# Shaping a nanobody against a toprim domain-containing protein

A leucine on a loop of the target lies at the centre of this binding site, with nanobody side chains gathered around it. The target is a toprim domain-containing protein from Bacilli, and the sequence shown may be just one domain of it. All structures and outcomes here are computed rather than measured, so experiments could tell a different story.

Target sequence: LSVKRHLHFCSICGNITEEDPCEICRNLSRDGSVILVVEEPKDVMAMEKMREYHGLYHVLHGVLSPMEGTGPEDINISSLLQRLHDAEVKEVIIPTNATT

Starting nanobody: QVQLVESGGGSVQAGGSLRLSCAASGVTIGKYKMGWFRQAPGKQREFVAAIHSYGDYAYYADSVKGRFTITRDNAKNTMYLQMDSLKPEDTAVYYCNANIRLDDGPLESYWGQGTQVTVSS

Folding the sequences together gives this model.
């Protein structure tokens, strides 16, 4: 009997997943002191295919854009701030792009 | 200087319970992902349970779901594994683990010495 797949967003990082936490966040061997902030779950997949990054992710589900009225409350920012409070994070990587 | 020490292992009959402790020093455990692994003779070390620093989310290997519960007491700087409904297949040396980057150093894997759990039928 086939049932509908149940995808959701990881409660820690916001990546799309069938598990919680997602396979990246649950991997104890990942470097939890580094968080790479990305805009969408597809960016996690693209970065993982390069197999050069070994930290954790945070998926915003949007872009900060003061010109368009998109502020921190409109995207997944509050959970990132809580992660930084709860964990020993030494580096947060925020890729820059032309939207600013 | 980071040290993890397991305790609470022993022998128990099938259906019984044990509680393992992992006491930490040199680090505040609430800030790190931590987990339990086990190794039976002649087998590779396998994942049992873990607890994440964010939200204290706990997750388990399929073979122990519903029987084992991982918790953390930050005041005592100690992680616990409550093992209920034990089976002979749970017989192994149990290890606690954390992967920590201190200062600007490399990510290091820290393991306790292990505690033996033996479940007889």
């Amino acid at each position: 009997l086939s049932v509908k797949r149940h995808l959701h967003f990881c409660s820690i990082c916001g990546n799309i997943t069938e598990e919680d936490p997602c396979e990246i966040c649950r991997n104890l061997s990942r470097d939890g002191s580094v968080i790479l902030v990305v805009e969408e779950p597809k960016d996690v997949m693209a970065m993982e295919k390069m197999r050069e990054y070994h930290g954790l992710y945070h998926v915003l589900h949007g872009v900060l854009s003061p010109m368009e009225g998109t502020g921190p409350e409109d995207i997944n920012i509050s959970s990132l701030l809580q992660r930084l409070h709860d964990a020993e994070v030494k580096e947060v990587i925020i890729p820059t792009n032309a939207t600013t | 200087q980071v040290q993890l020490v397991e305790s609470g292992g022993g022998s128990v009959q099938a259906g019984g319970s044990l509680r393992l402790s992992c006491a930490a020093s040199g680090v505040t455990i609430g800030k790190y992902k931590m987990g339990w692994f086990r190794q039976a003779p002649g087998k590779q070390r396998e994942f049992v349970a873990a607890i994440h620093s964010y939200g204290d989310y706990a997750y388990y290997a399929d073979s122990v779901k519903g029987r084992f519960t991982i918790t953390r007491d930050n005041a005592k700087n100690t992680m616990y594994l409550q093992m209920d409904s034990l089976k002979p297949e749970d017989t192994a040396v149990y290890y606690c683990n954390a992967n920590i980057r201190l200062d600007d150093g490399p990510l290091e894997s820290y393991w306790g010495q292990g505690t033996q759990v033996t479940v007889s039928s």

Residues are numbered sequentially along each chain, not by an antibody scheme. The central leucine is the target's Leu28, flanked by the binder's Lys33, Phe37 and Ala50. Each step alters the current lead, the best design so far, which at first is the starting nanobody.

## Step 1

**Problem.** What follows from changing the binder's tyrosine 59 to methionine, in CDR2?

**Solution.** The modelled interface deteriorates sharply, and the substitution is dropped. Tyr59 rests against the target's Pro21 and Arg26 and hydrogen-bonds to the Arg26 backbone. With methionine, the nanobody has no reliable placement. A flexible chain is probably a poor replacement for a broad, rigid ring here.

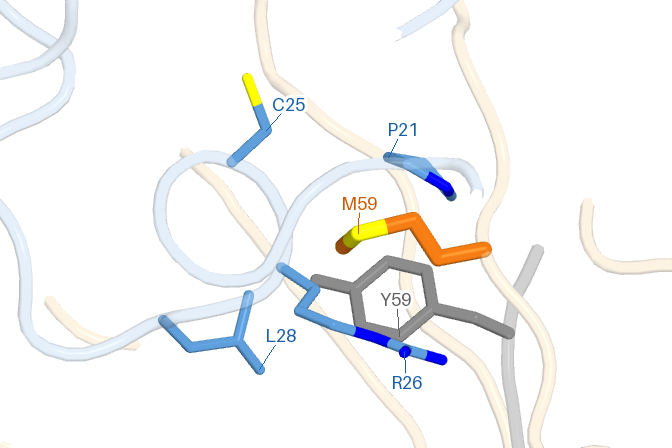
Tyrosine 59 to methionine near Pro21, Arg26 and Leu28, with the old side chain gray, the new one orange and target residues blue. Each close-up shows one of several predicted models, with close polar atoms joined by dashes; the discussion ignores those that don't recur across predictions.

## Step 2

**Problem.** In CDR3, how does the binder fare with aspartate 103 to tyrosine?

**Solution.** The predicted effect is negative, so aspartate stays. Asp103 only grazes the target's Lys90, and that slight contact does little to explain why the variant's binding mode becomes uncertain. The loop may accommodate a bulky ring poorly.

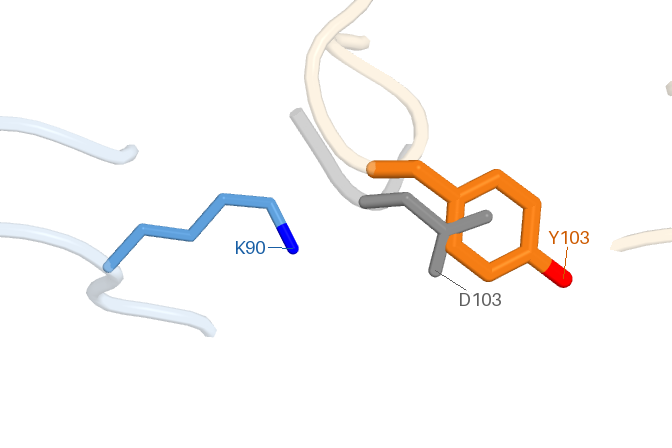
Aspartate 103 to tyrosine beside the target's Lys90.

## Step 3

**Problem.** What does tyrosine 32 to phenylalanine do in the binder's CDR1?

**Solution.** It is predicted to destabilize the complex severely and is discarded. Tyr32 lies against the target's Glu88, whereas the phenylalanine variant cannot be positioned with confidence. Only a hydroxyl is removed, which suggests that a polar tip suits this acidic neighbour, although no hydrogen bond is seen between them.

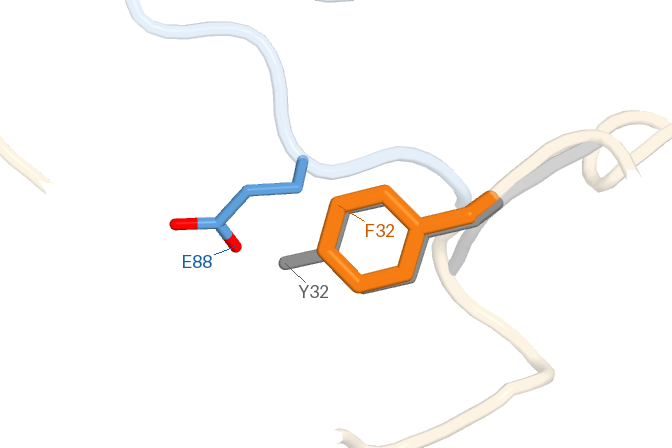
Tyrosine 32 to phenylalanine next to the target's Glu88.

## Step 4

**Problem.** Next door in CDR1, what comes of lysine 31 to leucine?

**Solution.** The predicted effect is strongly negative, and the current lead stands. Lys31 hydrogen-bonds to the backbone of the target's His85, packs against Ala87 and Glu88, and shares a backbone-to-backbone hydrogen bond with Glu88. The leucine variant yields no dependable model of binding. Leucine could keep the backbone bond in principle, so the missing reach and charged amine are likelier causes.

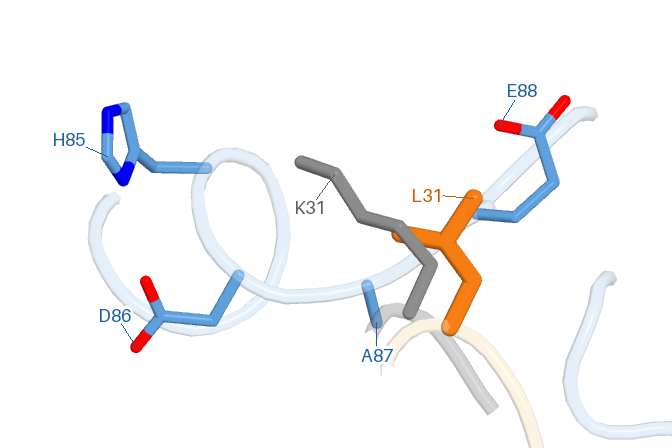
Lysine 31 to leucine alongside the target's His85, Asp86, Ala87 and Glu88.

## Step 5

**Problem.** How does the complex respond to tyrosine 54 to glutamine in the binder's CDR2?

**Solution.** Its modelled interface deteriorates greatly, so tyrosine is retained. Tyr54 spans the target's loop residue Ile12 and helical Gln82 and Arg83. Glutamine leaves the docking unresolved, plausibly because its small polar amide cannot cover the same surface as a ring.

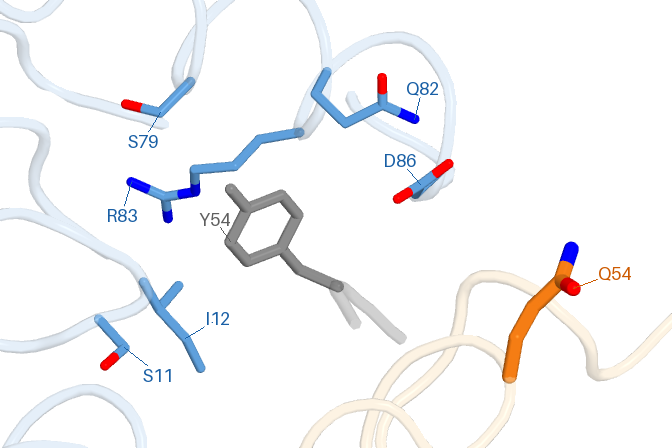
Tyrosine 54 to glutamine, laid onto the earlier design's pose, near the target's Ile12, Gln82 and Arg83.

## Step 6

**Problem.** What is the effect of arginine 101 to tyrosine in the binder's CDR3?

**Solution.** A large destabilization is predicted, and the substitution is rejected. Arg101 forms a salt bridge with the target's Asp31, hydrogen-bonds to Ser33 and leans on Lys90. No convincing arrangement emerges with tyrosine, which offers bulk and a hydroxyl but lacks the positive charge that Asp31 appears to favor.

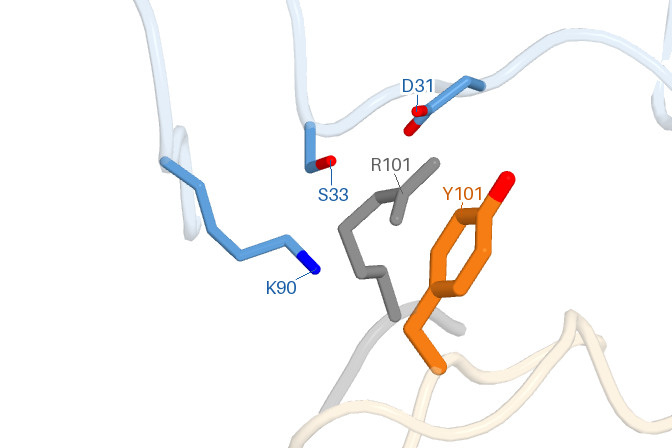
Arginine 101 to tyrosine among the target's Asp31, Ser33 and Lys90.

## Step 7

**Problem.** At the same position, what about arginine 101 to glutamate?

**Solution.** The predicted effect is heavily negative, and Arg101 remains. The variant's position on the target is uncertain. Glutamate would turn the salt bridge with Asp31 into a meeting of like charges. Since neutral tyrosine also fares badly, losing arginine's own interactions may be damaging enough without that repulsion.

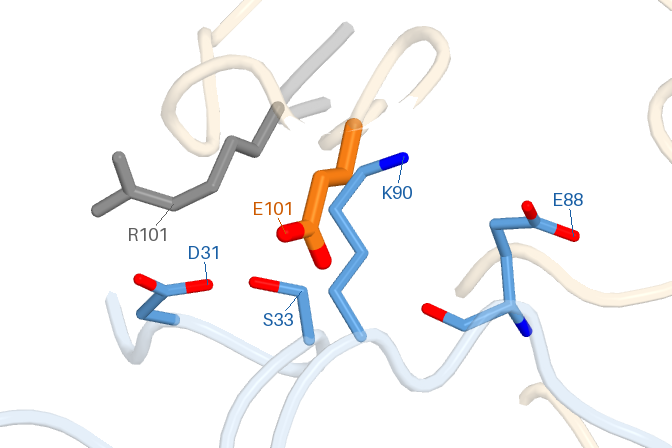
Arginine 101 to glutamate, laid onto the earlier design's pose, near the target's Asp31, Ser33, Glu88 and Lys90.

## Step 8

**Problem.** What happens with glycine 35 to tryptophan in the binder's CDR1?

**Solution.** The modelled interface deteriorates drastically, so glycine is kept. Gly35 just brushes the target's Leu28, and tryptophan leaves no trustworthy binding geometry. Glycine's lack of a side chain may provide the room that Leu28 occupies.

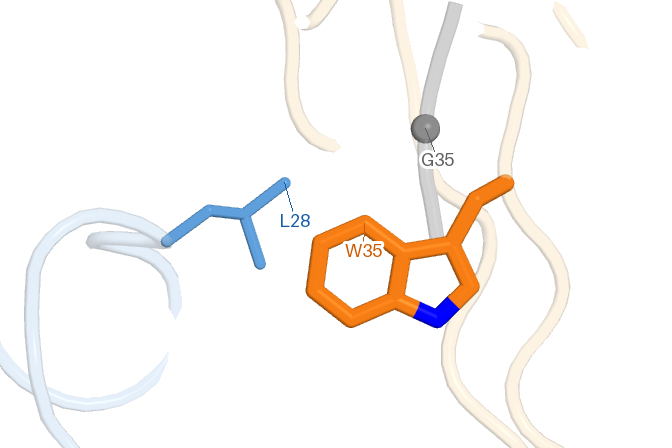
Glycine 35 to tryptophan facing the target's Leu28.

## Step 9

**Problem.** Back in CDR2, how does the binder respond to tyrosine 59 to tryptophan?

**Solution.** The modelled interface improves, and this variant becomes the current lead. Trp59 preserves the packing against the target's Pro21 and Arg26 but gives up the hydrogen bond to the Arg26 backbone. That bond is therefore dispensable in this setting. Taken with methionine, the result suggests that an aromatic face is the main requirement.

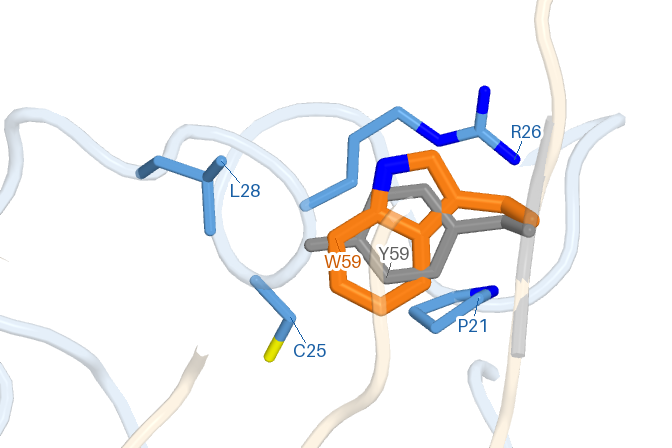
Tyrosine 59 to tryptophan near the target's Pro21, Cys25, Arg26 and Leu28.

## Step 10

**Problem.** What results from combining the binder's glycine 35 to glutamate, in CDR1, with tyrosine 57 to glycine, in CDR2?

**Solution.** The pair is predicted to destabilize the complex greatly, and neither is kept. The variant has no well-defined docking. Glutamate would put bulk and charge by the target's Leu28, while glycine removes the ring that covers Ser11 and Ile12. Either or both could be responsible.

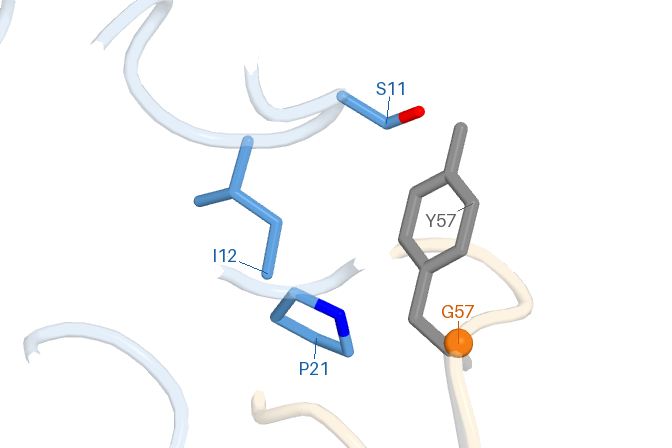
Tyrosine 57 to glycine, laid onto the earlier design's pose, near the target's Ser11, Ile12 and Pro21.

## Step 11

**Problem.** What does the binder's tyrosine 32 to alanine do in CDR1?

**Solution.** The predicted effect is severely negative, leaving the current lead unchanged. Alanine strips away the ring that meets the target's Glu88, and the complex is no longer modelled reliably. Together with phenylalanine, this points to a need for the whole tyrosine side chain, hydroxyl included.

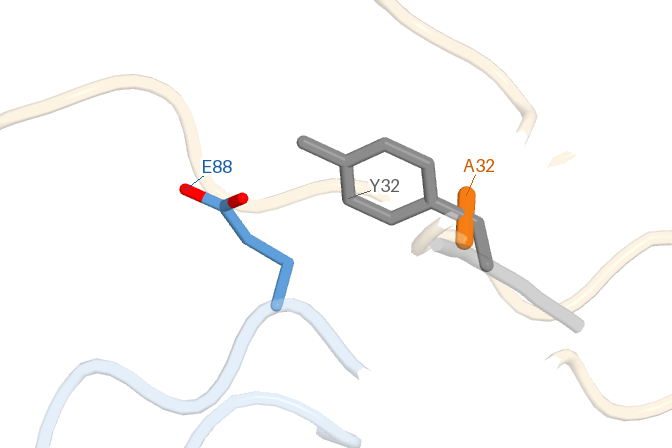
Tyrosine 32 to alanine next to the target's Glu88.

## Step 12

**Problem.** In the binder's CDR3, what follows from asparagine 99 to serine?

**Solution.** The modelled interface deteriorates steeply, so asparagine stays. Asn99 hydrogen-bonds to the backbone of the target's Leu28, while the serine variant finds no secure placement. Serine can also form hydrogen bonds, but is probably too short to make this one.

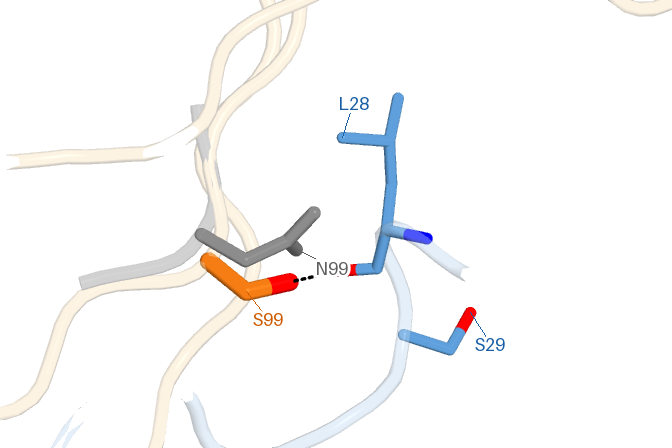
Asparagine 99 to serine by the target's Leu28 and Ser29.

## Step 13

**Problem.** How do the binder's serine 53 to leucine, in CDR2, and leucine 102 to phenylalanine, in CDR3, perform together?

**Solution.** Their predicted effect is strongly negative, and both are dropped. Ser53 sits against the target's Ala87, and Leu102 hardly reaches Lys90. With both enlarged, the binding mode is unclear. Crowding is plausible, but cannot be assigned to either position.

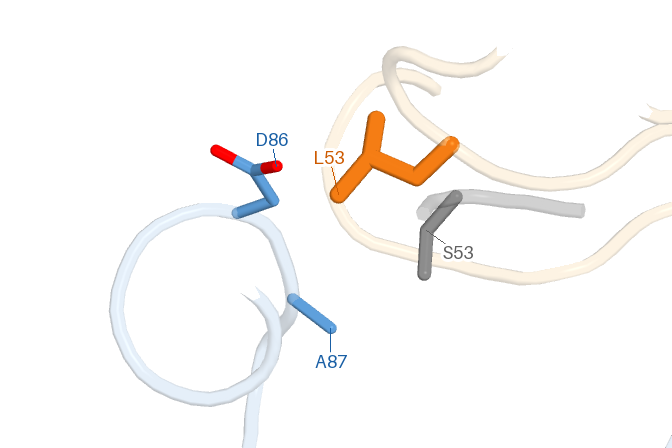
Serine 53 to leucine near the target's Asp86 and Ala87.

## Step 14

**Problem.** In the same loops, what comes of serine 53 to proline with aspartate 103 to glycine?

**Solution.** The pair is predicted to stabilize the complex, and both join the current lead. Pro53 packs against the target's Ala87 as serine does, and Gly103 remains marginal to Lys90, so the contacts do not explain the gain. Proline may stiffen CDR2, or glycine may ease a turn in CDR3; neither is tested alone.

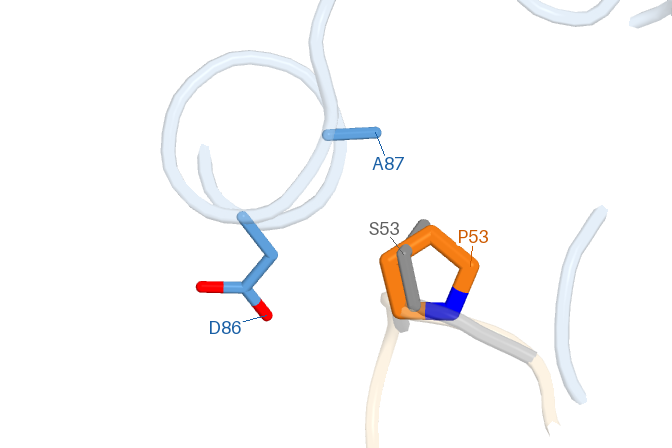
Serine 53 to proline near the target's Asp86 and Ala87.

## Step 15

**Problem.** What is the effect of glycine 55 to arginine in the binder's CDR2?

**Solution.** The predicted effect is positive, and the substitution is carried forward. Gly55 scarcely meets the target's Asp86, whereas Arg55 hydrogen-bonds to it through the binder's backbone. Trp59 also gains packing against the target's Leu28. No salt bridge appears, so the benefit may come from a subtle reseating of the loop.

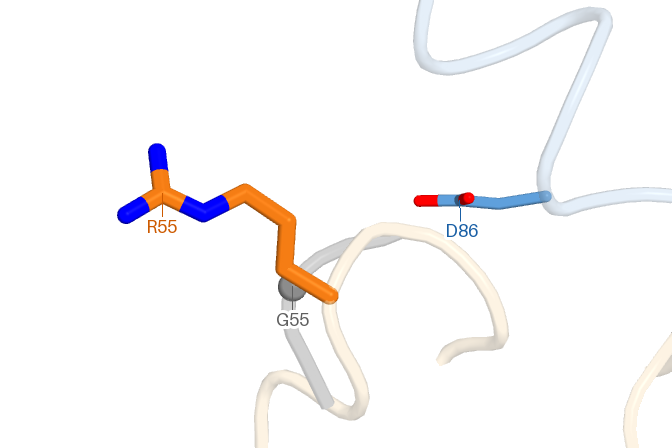
Glycine 55 to arginine beside the target's Asp86.

## Step 16

**Problem.** How does the current lead respond to tryptophan 59 to tyrosine, restoring the original CDR2 residue?

**Solution.** The modelled interface improves, and tyrosine is adopted. Tyr59 gives up tryptophan's contact with the target's Leu28, keeps Pro21 and Arg26, and regains the hydrogen bond to the Arg26 backbone. The preference of step 9 is reversed, suggesting that the intervening substitutions alter which ring fits better.

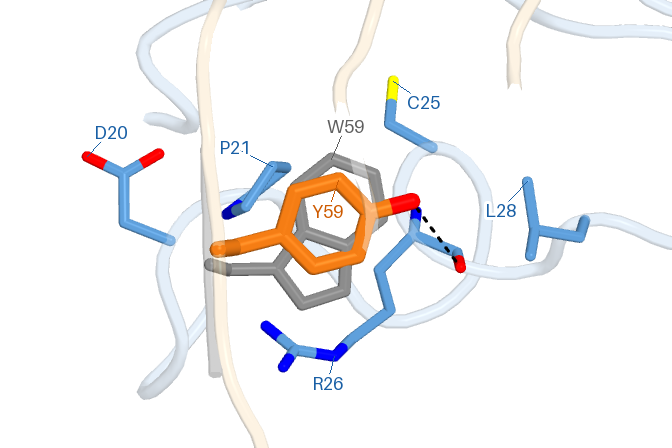
Tryptophan 59 to tyrosine near the target's Asp20, Pro21, Arg26 and Leu28.

## The resulting design

The best design overall comes from step 16 and carries serine 53 to proline, glycine 55 to arginine and aspartate 103 to glycine.

Final nanobody: QVQLVESGGGSVQAGGSLRLSCAASGVTIGKYKMGWFRQAPGKQREFVAAIHPYRDYAYYADSVKGRFTITRDNAKNTMYLQMDSLKPEDTAVYYCNANIRLGDGPLESYWGQGTQVTVSS

Its interface is confidently modelled and predicted to be far better than the starting one. The binder's Tyr57 now lies against the target's Ser11, Asp20 and Pro21 and hydrogen-bonds to Asp20, while Asn99 adds packing against Leu28.

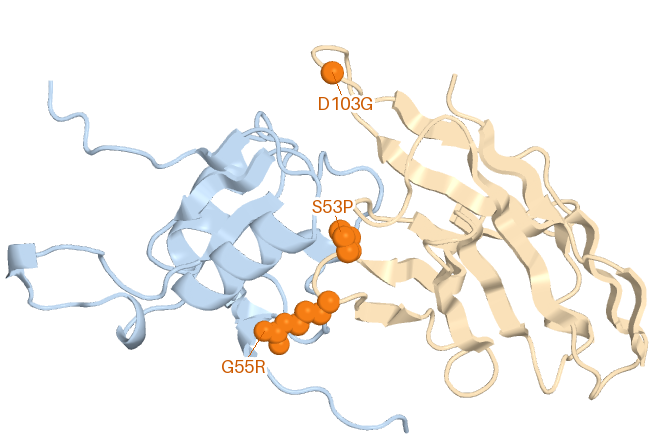
The whole final complex, with the target pale blue, the binder pale orange and side chains that differ from the start as orange spheres.

## What this target wants from a binder

The predictions favor enclosing the target's Leu28 with the binder's Lys33, Phe37 and Ala50, leaving room at Gly35 and bonding to its backbone through Asn99. They favor aromatic faces in CDR2: Tyr54 across the target's Ile12, Gln82 and Arg83, and tyrosine or tryptophan at 59 against Pro21 and Arg26, with tyrosine preferred in the final setting.

Long, positively charged side chains are favored at binder position 101, opposite the target's Asp31, and at 31, by the His85 backbone, with Tyr32 alongside Glu88. Arg55 helps near the target's Asp86, and Pro53 and Gly103 are supported as a pair.

The predictions argue against removing those charges, trimming Tyr32 or Asn99, replacing the rings at 54 or 59 with flexible chains, and placing bulky aromatics at 35 or 103.